Target, a HEPN domain-containing protein from Clostridium: MERKVFIEGKNKSEQAYIGWESEELYLIGVKDGYKSSADDLLDKAILEGHKNRIDILDKYIFPIMFLYRHSIEISLKLIYRRVNGKIPTGHNLMTLWDRVDKDVLNLLNNDIKLKKLEEKYNTKIYRLNIDKKLLNEIKNLIKELQGIDSNGDVWRYLINKNGDLYFNKWKFIDYPNLKNTINYIYEFLDGLYCEVDEILVVRKS

Starting binder, a 115-residue nanobody (VHH): QLQLVESGGGLVQAGGSMRLSCAASRNIRYLTVGWHRQAPGKQRELVAKIHKDDTYSADSVKGRFTISRDNTKNTVYLQMNSLKVEDTAVYYCAAWSFVYNKEYWGQGTQVTVSS

Co-folded model of the target and the binder:
């Protein structure tokens, strides 16, 4: 029998179903899958570190950061899409944040623009009035994450186009702090998506 | 504006059971929702909370109280079993919005456990 990478198996408990019907559900599933998988790997790395498996600690950070980084990217794109109807291009987290700030946060906190949306959806829409201190904190954390990995390459490849190591200036990354800080960003963006969705749902929901 | 309305309180004998309900005026599926209680002369204390699939219960009620949620009804429940006189308090439903950095509180419902 010819060996193949992709086949339909007989055990539903051992196979994945892909080809989701809507783009939004696909994005939600993918961002959650990246975040959850990174959390599992991070917990595994800590557990192995307690067993003196320093090699695991040093190797797992790369896939963990790759997954976390892309979860945040997709989270920003999902929020933008919910309001503007299309997925923004690019991988720059600060550009994506600025698009969300301008075309979601400022839009939903502007009375004239809200009235236009109320006419479009034929329902009352409440202002999205987010604490400015919280917004600045999240922005600064995203900026820090962006500064290390401008195109999402760094955690995937160790060497830039000039042959230089990306990480020659970093010594340590604390796993518990990384997990807690990424979760802080992720939970904010997930909550923001949910509030935007609630604001835009027709009045009885 | 989110409004929370508690119900289900009242008088119950020690060892009995009671279920509190917290009805929300809008969708709360992504908020952290909890029950707090305040006995006479005591500080308000967290009893249980739920966020998505994660739940917490205080040690004083662990194994006796269960928090749950019905997102189709925008309602959070506190099932209270094996009630003790020391469980007597006003029980408050509270919700926390991370995005708005804001707490929302109900008016409270009295639970009285008689010996």

The site was mostly helical, with a hydrophobic patch (target L134, Y184, F188), a stretch of small residues (G191, C194), several acidic side chains (including E187, D190, E195 and E198) and a loop at L128 to I130. Numbering is sequential along each chain, without an antibody scheme. Every structure and binding outcome described here was computed, and none was measured.

The first candidate swapped H to K at position 51 in the binder's CDR2, where histidine hydrogen-bonded to target E187. The predicted effect was negative relative to the start. The variant could not be placed reliably on the target, so no contacts explained why lysine fared worse despite its complementary charge.

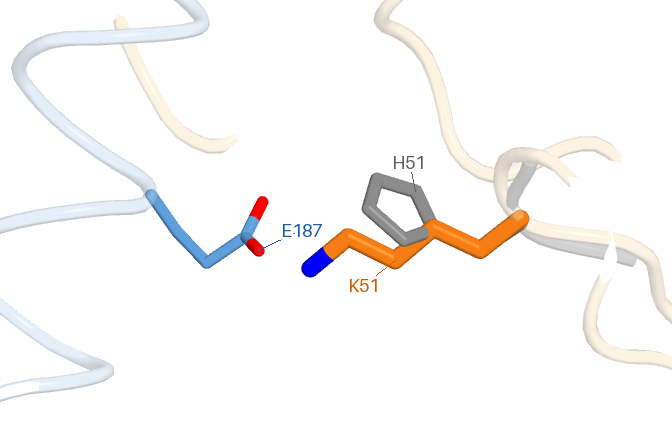
H to K at binder position 51 near target E187, with the old side chain gray, the new one orange and target residues blue. These views use one predicted model apiece and draw its polar contacts as dashes; the text goes by what most predictions agree on, which may be fewer bonds.

In CDR1, N to Y at position 27 replaced an asparagine that only grazed target E198. This swap was expected to hurt. The tyrosine lay against target C194 and E198, so added contact alone did not make a better design.

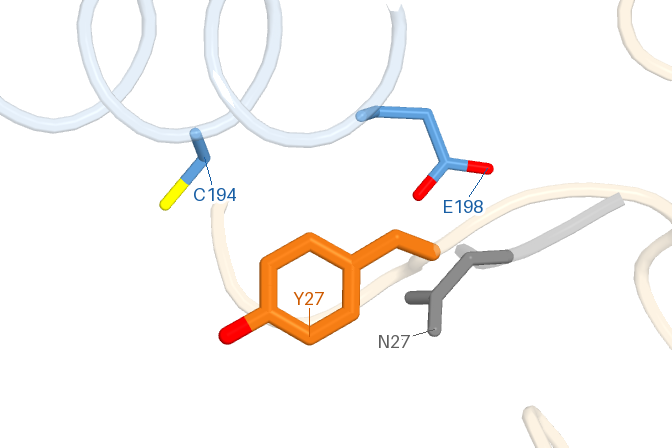
N to Y at binder position 27, with target C194 and E198.

The next candidate swapped F to L at position 98 in CDR3, where the ring rested on target L134, Y184, E187 and F188. It was expected to be a stronger binder and became the running best. Leucine gave up L134 but kept the other partners, suggesting that a smaller, more flexible hydrophobic side chain fitted this patch more comfortably.

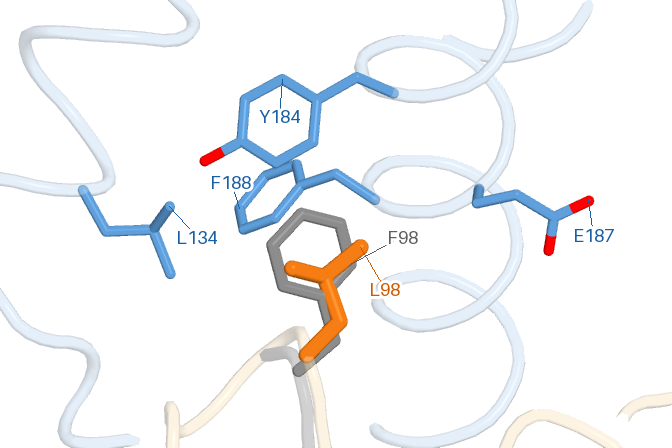
F to L at binder position 98, with target L134, Y184, E187 and F188.

With L98 carried forward, Y to L at position 30 replaced a CDR1 tyrosine that now touched target G191 and C194 and hydrogen-bonded to E195. The predicted effect was strongly negative. No dependable binding geometry emerged; one possibility is that a wholly nonpolar side chain suited this acid-flanked spot poorly.

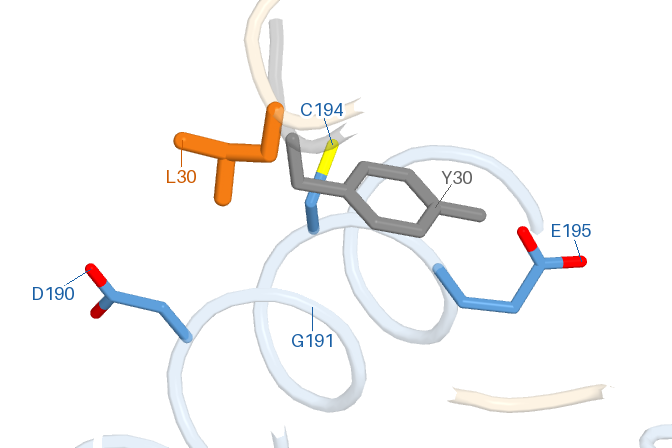
Y to L at binder position 30, with target D190, G191, C194 and E195.

One candidate combined R to L at position 26 with L to Y at position 98. Binder R26 formed a salt bridge with target E195 and leaned on E198, while L98 sat against target Y184, E187 and F188. The pair was expected to hurt. L26 merely brushed target Y126, and Y98 kept only E187. Elsewhere, binder R29 lost a salt bridge to target D190, and binder Y100 lost contact with L128. Both lost charge pairing and poorer hydrophobic packing may have contributed, and neither swap could be singled out.

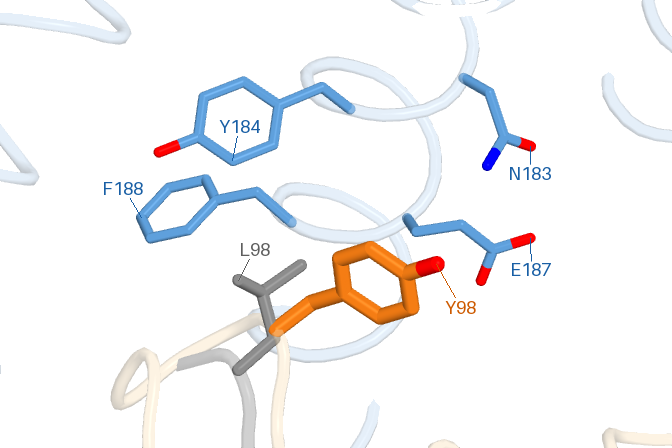
L to Y at binder position 98, with target N183, Y184, E187 and F188.

R to Y at position 26 was then paired with Y to D at position 30. The old residues both bonded to target E195 and between them touched G191, C194 and E198. This candidate was expected to be a much weaker binder than the running best, and its placement was uncertain. Removing a positive charge while adding a negative one plausibly worked against the acidic surface.

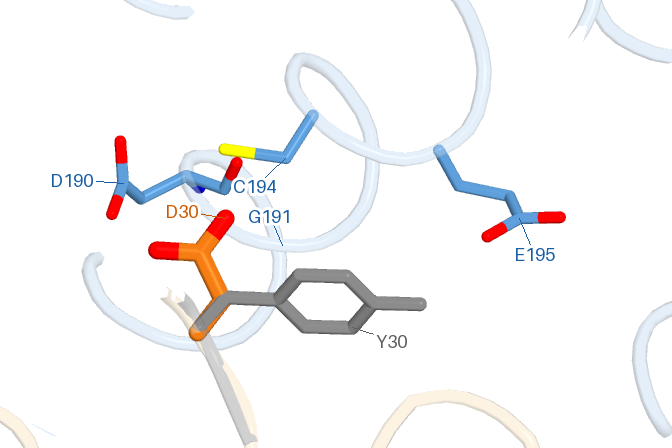
Y to D at binder position 30, with the variant laid onto the earlier design's pose beside target D190, G191, C194 and E195.

In CDR3, Y to I at position 100 replaced a tyrosine that lay along target L128, N129 and I130 and both touched and hydrogen-bonded to E195. The predicted effect was negative. Isoleucine scarcely reached N129 and E195, although binder Y30 gained packing against E195 and binder V99 against F188. The shorter side chain, lacking a hydroxyl, probably could not span the target's loop and helix.

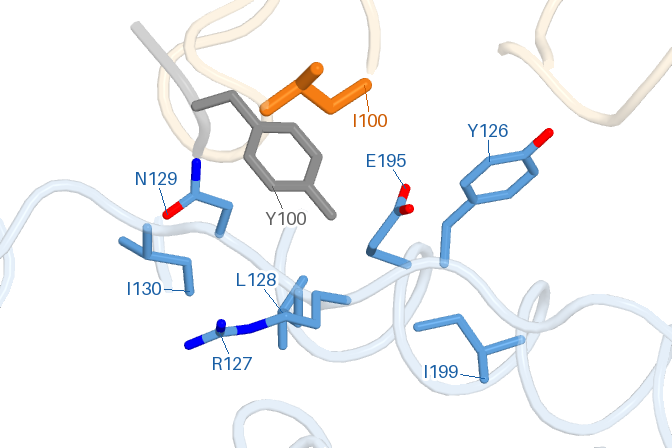
Y to I at binder position 100, with target Y126 to I130, E195 and I199.

Another candidate joined R to K at position 26 with Y to G at position 100, changing the arginine at target E195 and E198 and the tyrosine at the target loop and E195. Together the swaps were expected to hurt greatly. No reliable complex was obtained. Glycine removed the ring and lysine kept the charge with a different bonding geometry, but their effects could not be separated.

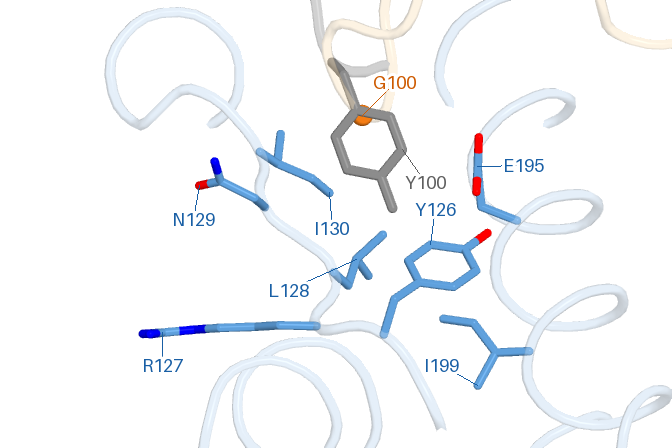
Y to G at binder position 100, with target Y126 to I130, E195 and I199.

Y to T at position 30 again replaced the tyrosine that contacted target G191, C194 and E195. The predicted effect was strongly positive, and this candidate became the running best. Threonine made no hydrogen bond to E195 but nestled against target D190, G191 and C194. A short, uncharged polar side chain may fit closely where G191 leaves the helix surface exposed, without the bulk of tyrosine or leucine or the charge of aspartate.

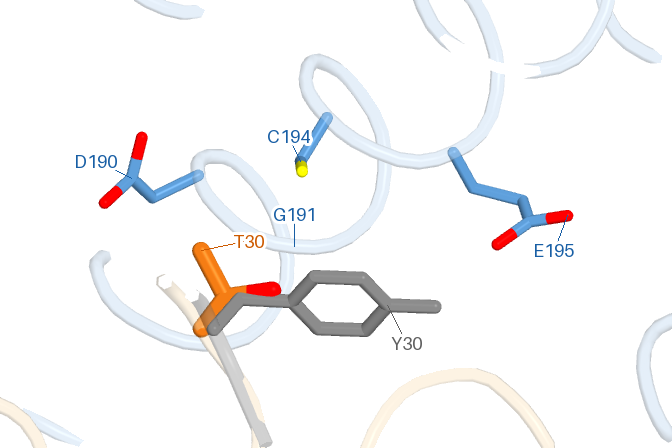
Y to T at binder position 30, with target D190, G191, C194 and E195.

On the binder carrying T30 and L98, H to F at position 51 came with D to T at position 54. H51 touched and hydrogen-bonded to target E187, whereas D54 had no consistent partner. A weaker binder was expected. F51 still touched E187 without the hydrogen bond, and T54 made no lasting contact. The lost bond was a plausible cause, though an effect of T54 on the CDR2 loop could not be excluded.

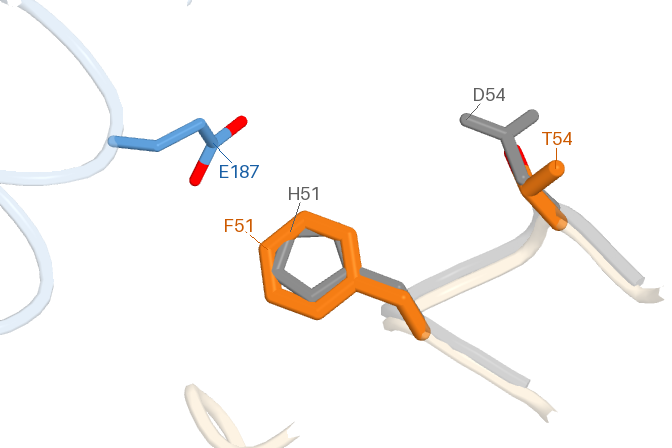
H to F at binder position 51 and D to T at position 54, with target E187.

K to Y at position 52 exchanged a CDR2 lysine that lay against target E187 and formed salt bridges with E187 and D190. The predicted effect was neutral, and the running best stayed as it was. Tyrosine rested on both acids and hydrogen-bonded to D190, which apparently offset the lost charge pairing.

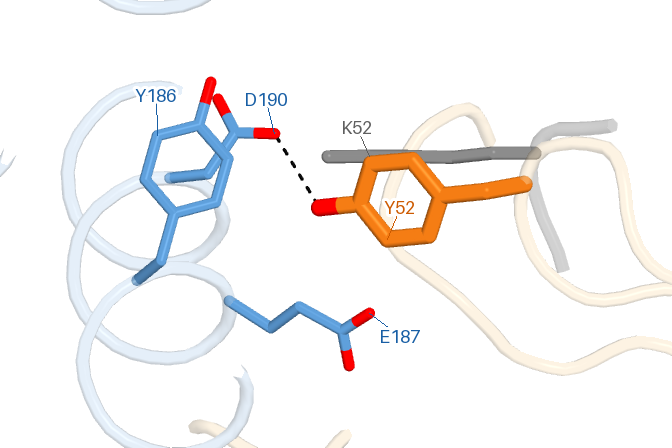
K to Y at binder position 52, with target Y186, E187 and D190.

H to K at position 51 was tried again, now alongside T30 and L98, with the histidine still hydrogen-bonded to target E187. The swap was expected to hurt here too. Lysine formed a salt bridge with E187 but lost the packing against it. Histidine may suit this position because it offers both a ring and a hydrogen bond, whereas lysine and phenylalanine each supplied only part of that.

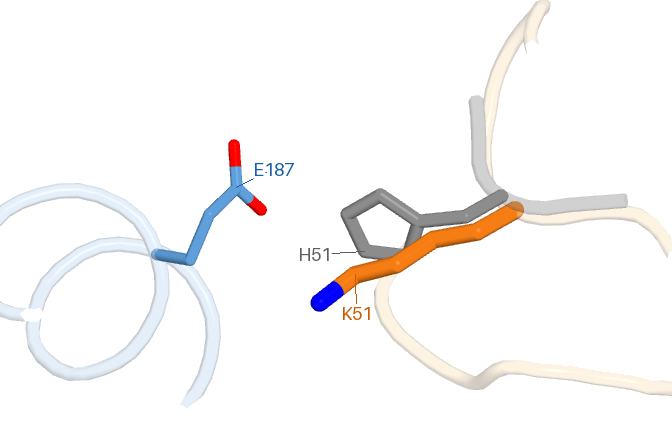
H to K at binder position 51, with target E187.

L to R at position 98 changed the leucine seated on target Y184, E187 and F188. The predicted effect was negative. Arginine kept E187 and F188 but lost Y184, while binder N27 gained a backbone hydrogen bond to target E198. A long, charged side chain probably matched the aromatic patch poorly, and it formed no salt bridge with E187 in return.

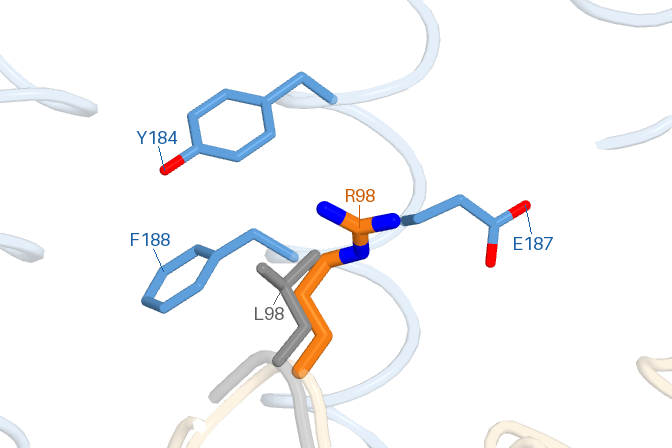
L to R at binder position 98, with target Y184, E187 and F188.

In CDR1, R to K at position 29 was combined with T to Y at position 30. R29 formed a salt bridge with target D190, and T30 touched D190, G191 and C194. The candidate was expected to be a far weaker binder. K29 held no steady contact, and Y30 reached D190 and C194 but not G191. This agreed with the earlier preference for threonine, although the lost salt bridge may also have mattered.

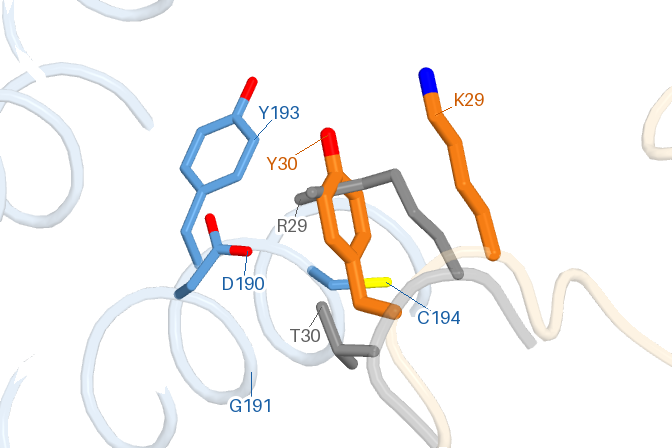
R to K at binder position 29 and T to Y at position 30, with target D190, G191, Y193 and C194.

L to Y at position 31 was paired with K to Y at position 52. L31 in CDR1 had no consistent target contact, while K52 bridged target E187 and D190. The pair was expected to help and gave a new running best. Y31 hydrogen-bonded to target E195, and Y52 again rested on both acids with a hydrogen bond to D190. Because the position 52 swap alone had been neutral, the gain likely came from Y31, by itself or together with Y52.

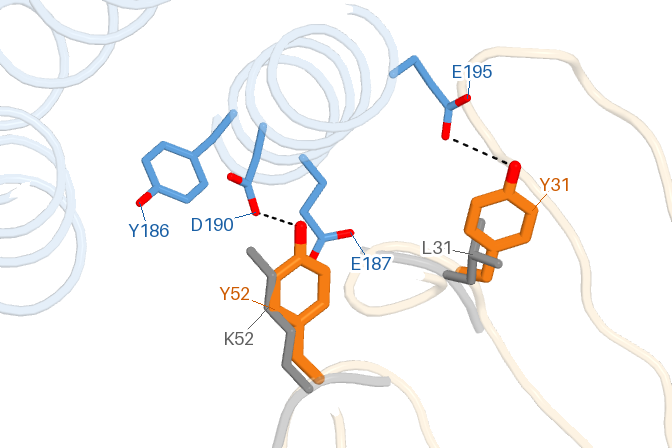
L to Y at binder position 31 and K to Y at position 52, with target Y186, E187, D190 and E195.

The best design overall carried Y to T at position 30, L to Y at position 31, K to Y at position 52 and F to L at position 98. It was expected to be a much stronger binder than the start, and its interface was predicted with confidence.

Its sequence: QLQLVESGGGLVQAGGSMRLSCAASRNIRTYTVGWHRQAPGKQRELVAKIHYDDTYSADSVKGRFTISRDNTKNTVYLQMNSLKVEDTAVYYCAAWSLVYNKEYWGQGTQVTVSS

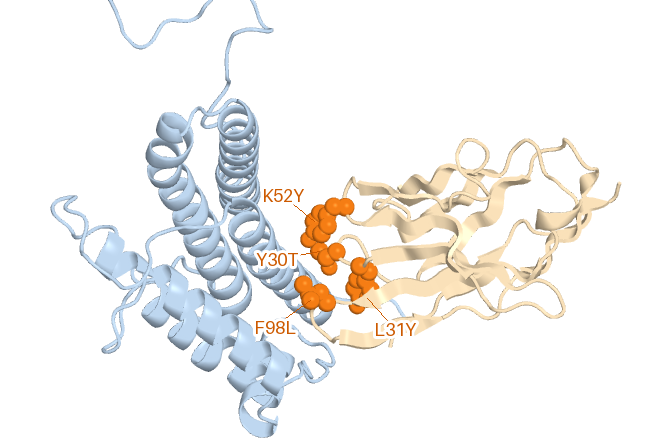
The whole final complex, with the target pale blue, the binder pale orange and side chains that differ from the start as orange spheres.

The predictions favored a binder that met the target's acids with polar groups and its hydrophobic patch with compact side chains. In CDR3, that meant leucine at 98 against target Y184 and F188 and tyrosine at 100 spanning the target loop and E195, with the unvaried V99 packed between them. In CDR1, it meant a small threonine at 30 over target G191 and a hydrogen-bonding tyrosine at 31 for E195. Binder R26 and R29 supplied salt bridges, though neither was changed alone. In CDR2, histidine at 51 was preferred for target E187, while position 52 accepted lysine or tyrosine. The predictions disfavored tyrosine at 27, leucine or tyrosine at 30, phenylalanine or arginine at 98, and loss of the tyrosine at 100. Even on this acidic surface, adding positive charge at 51 or 98 was expected to hurt.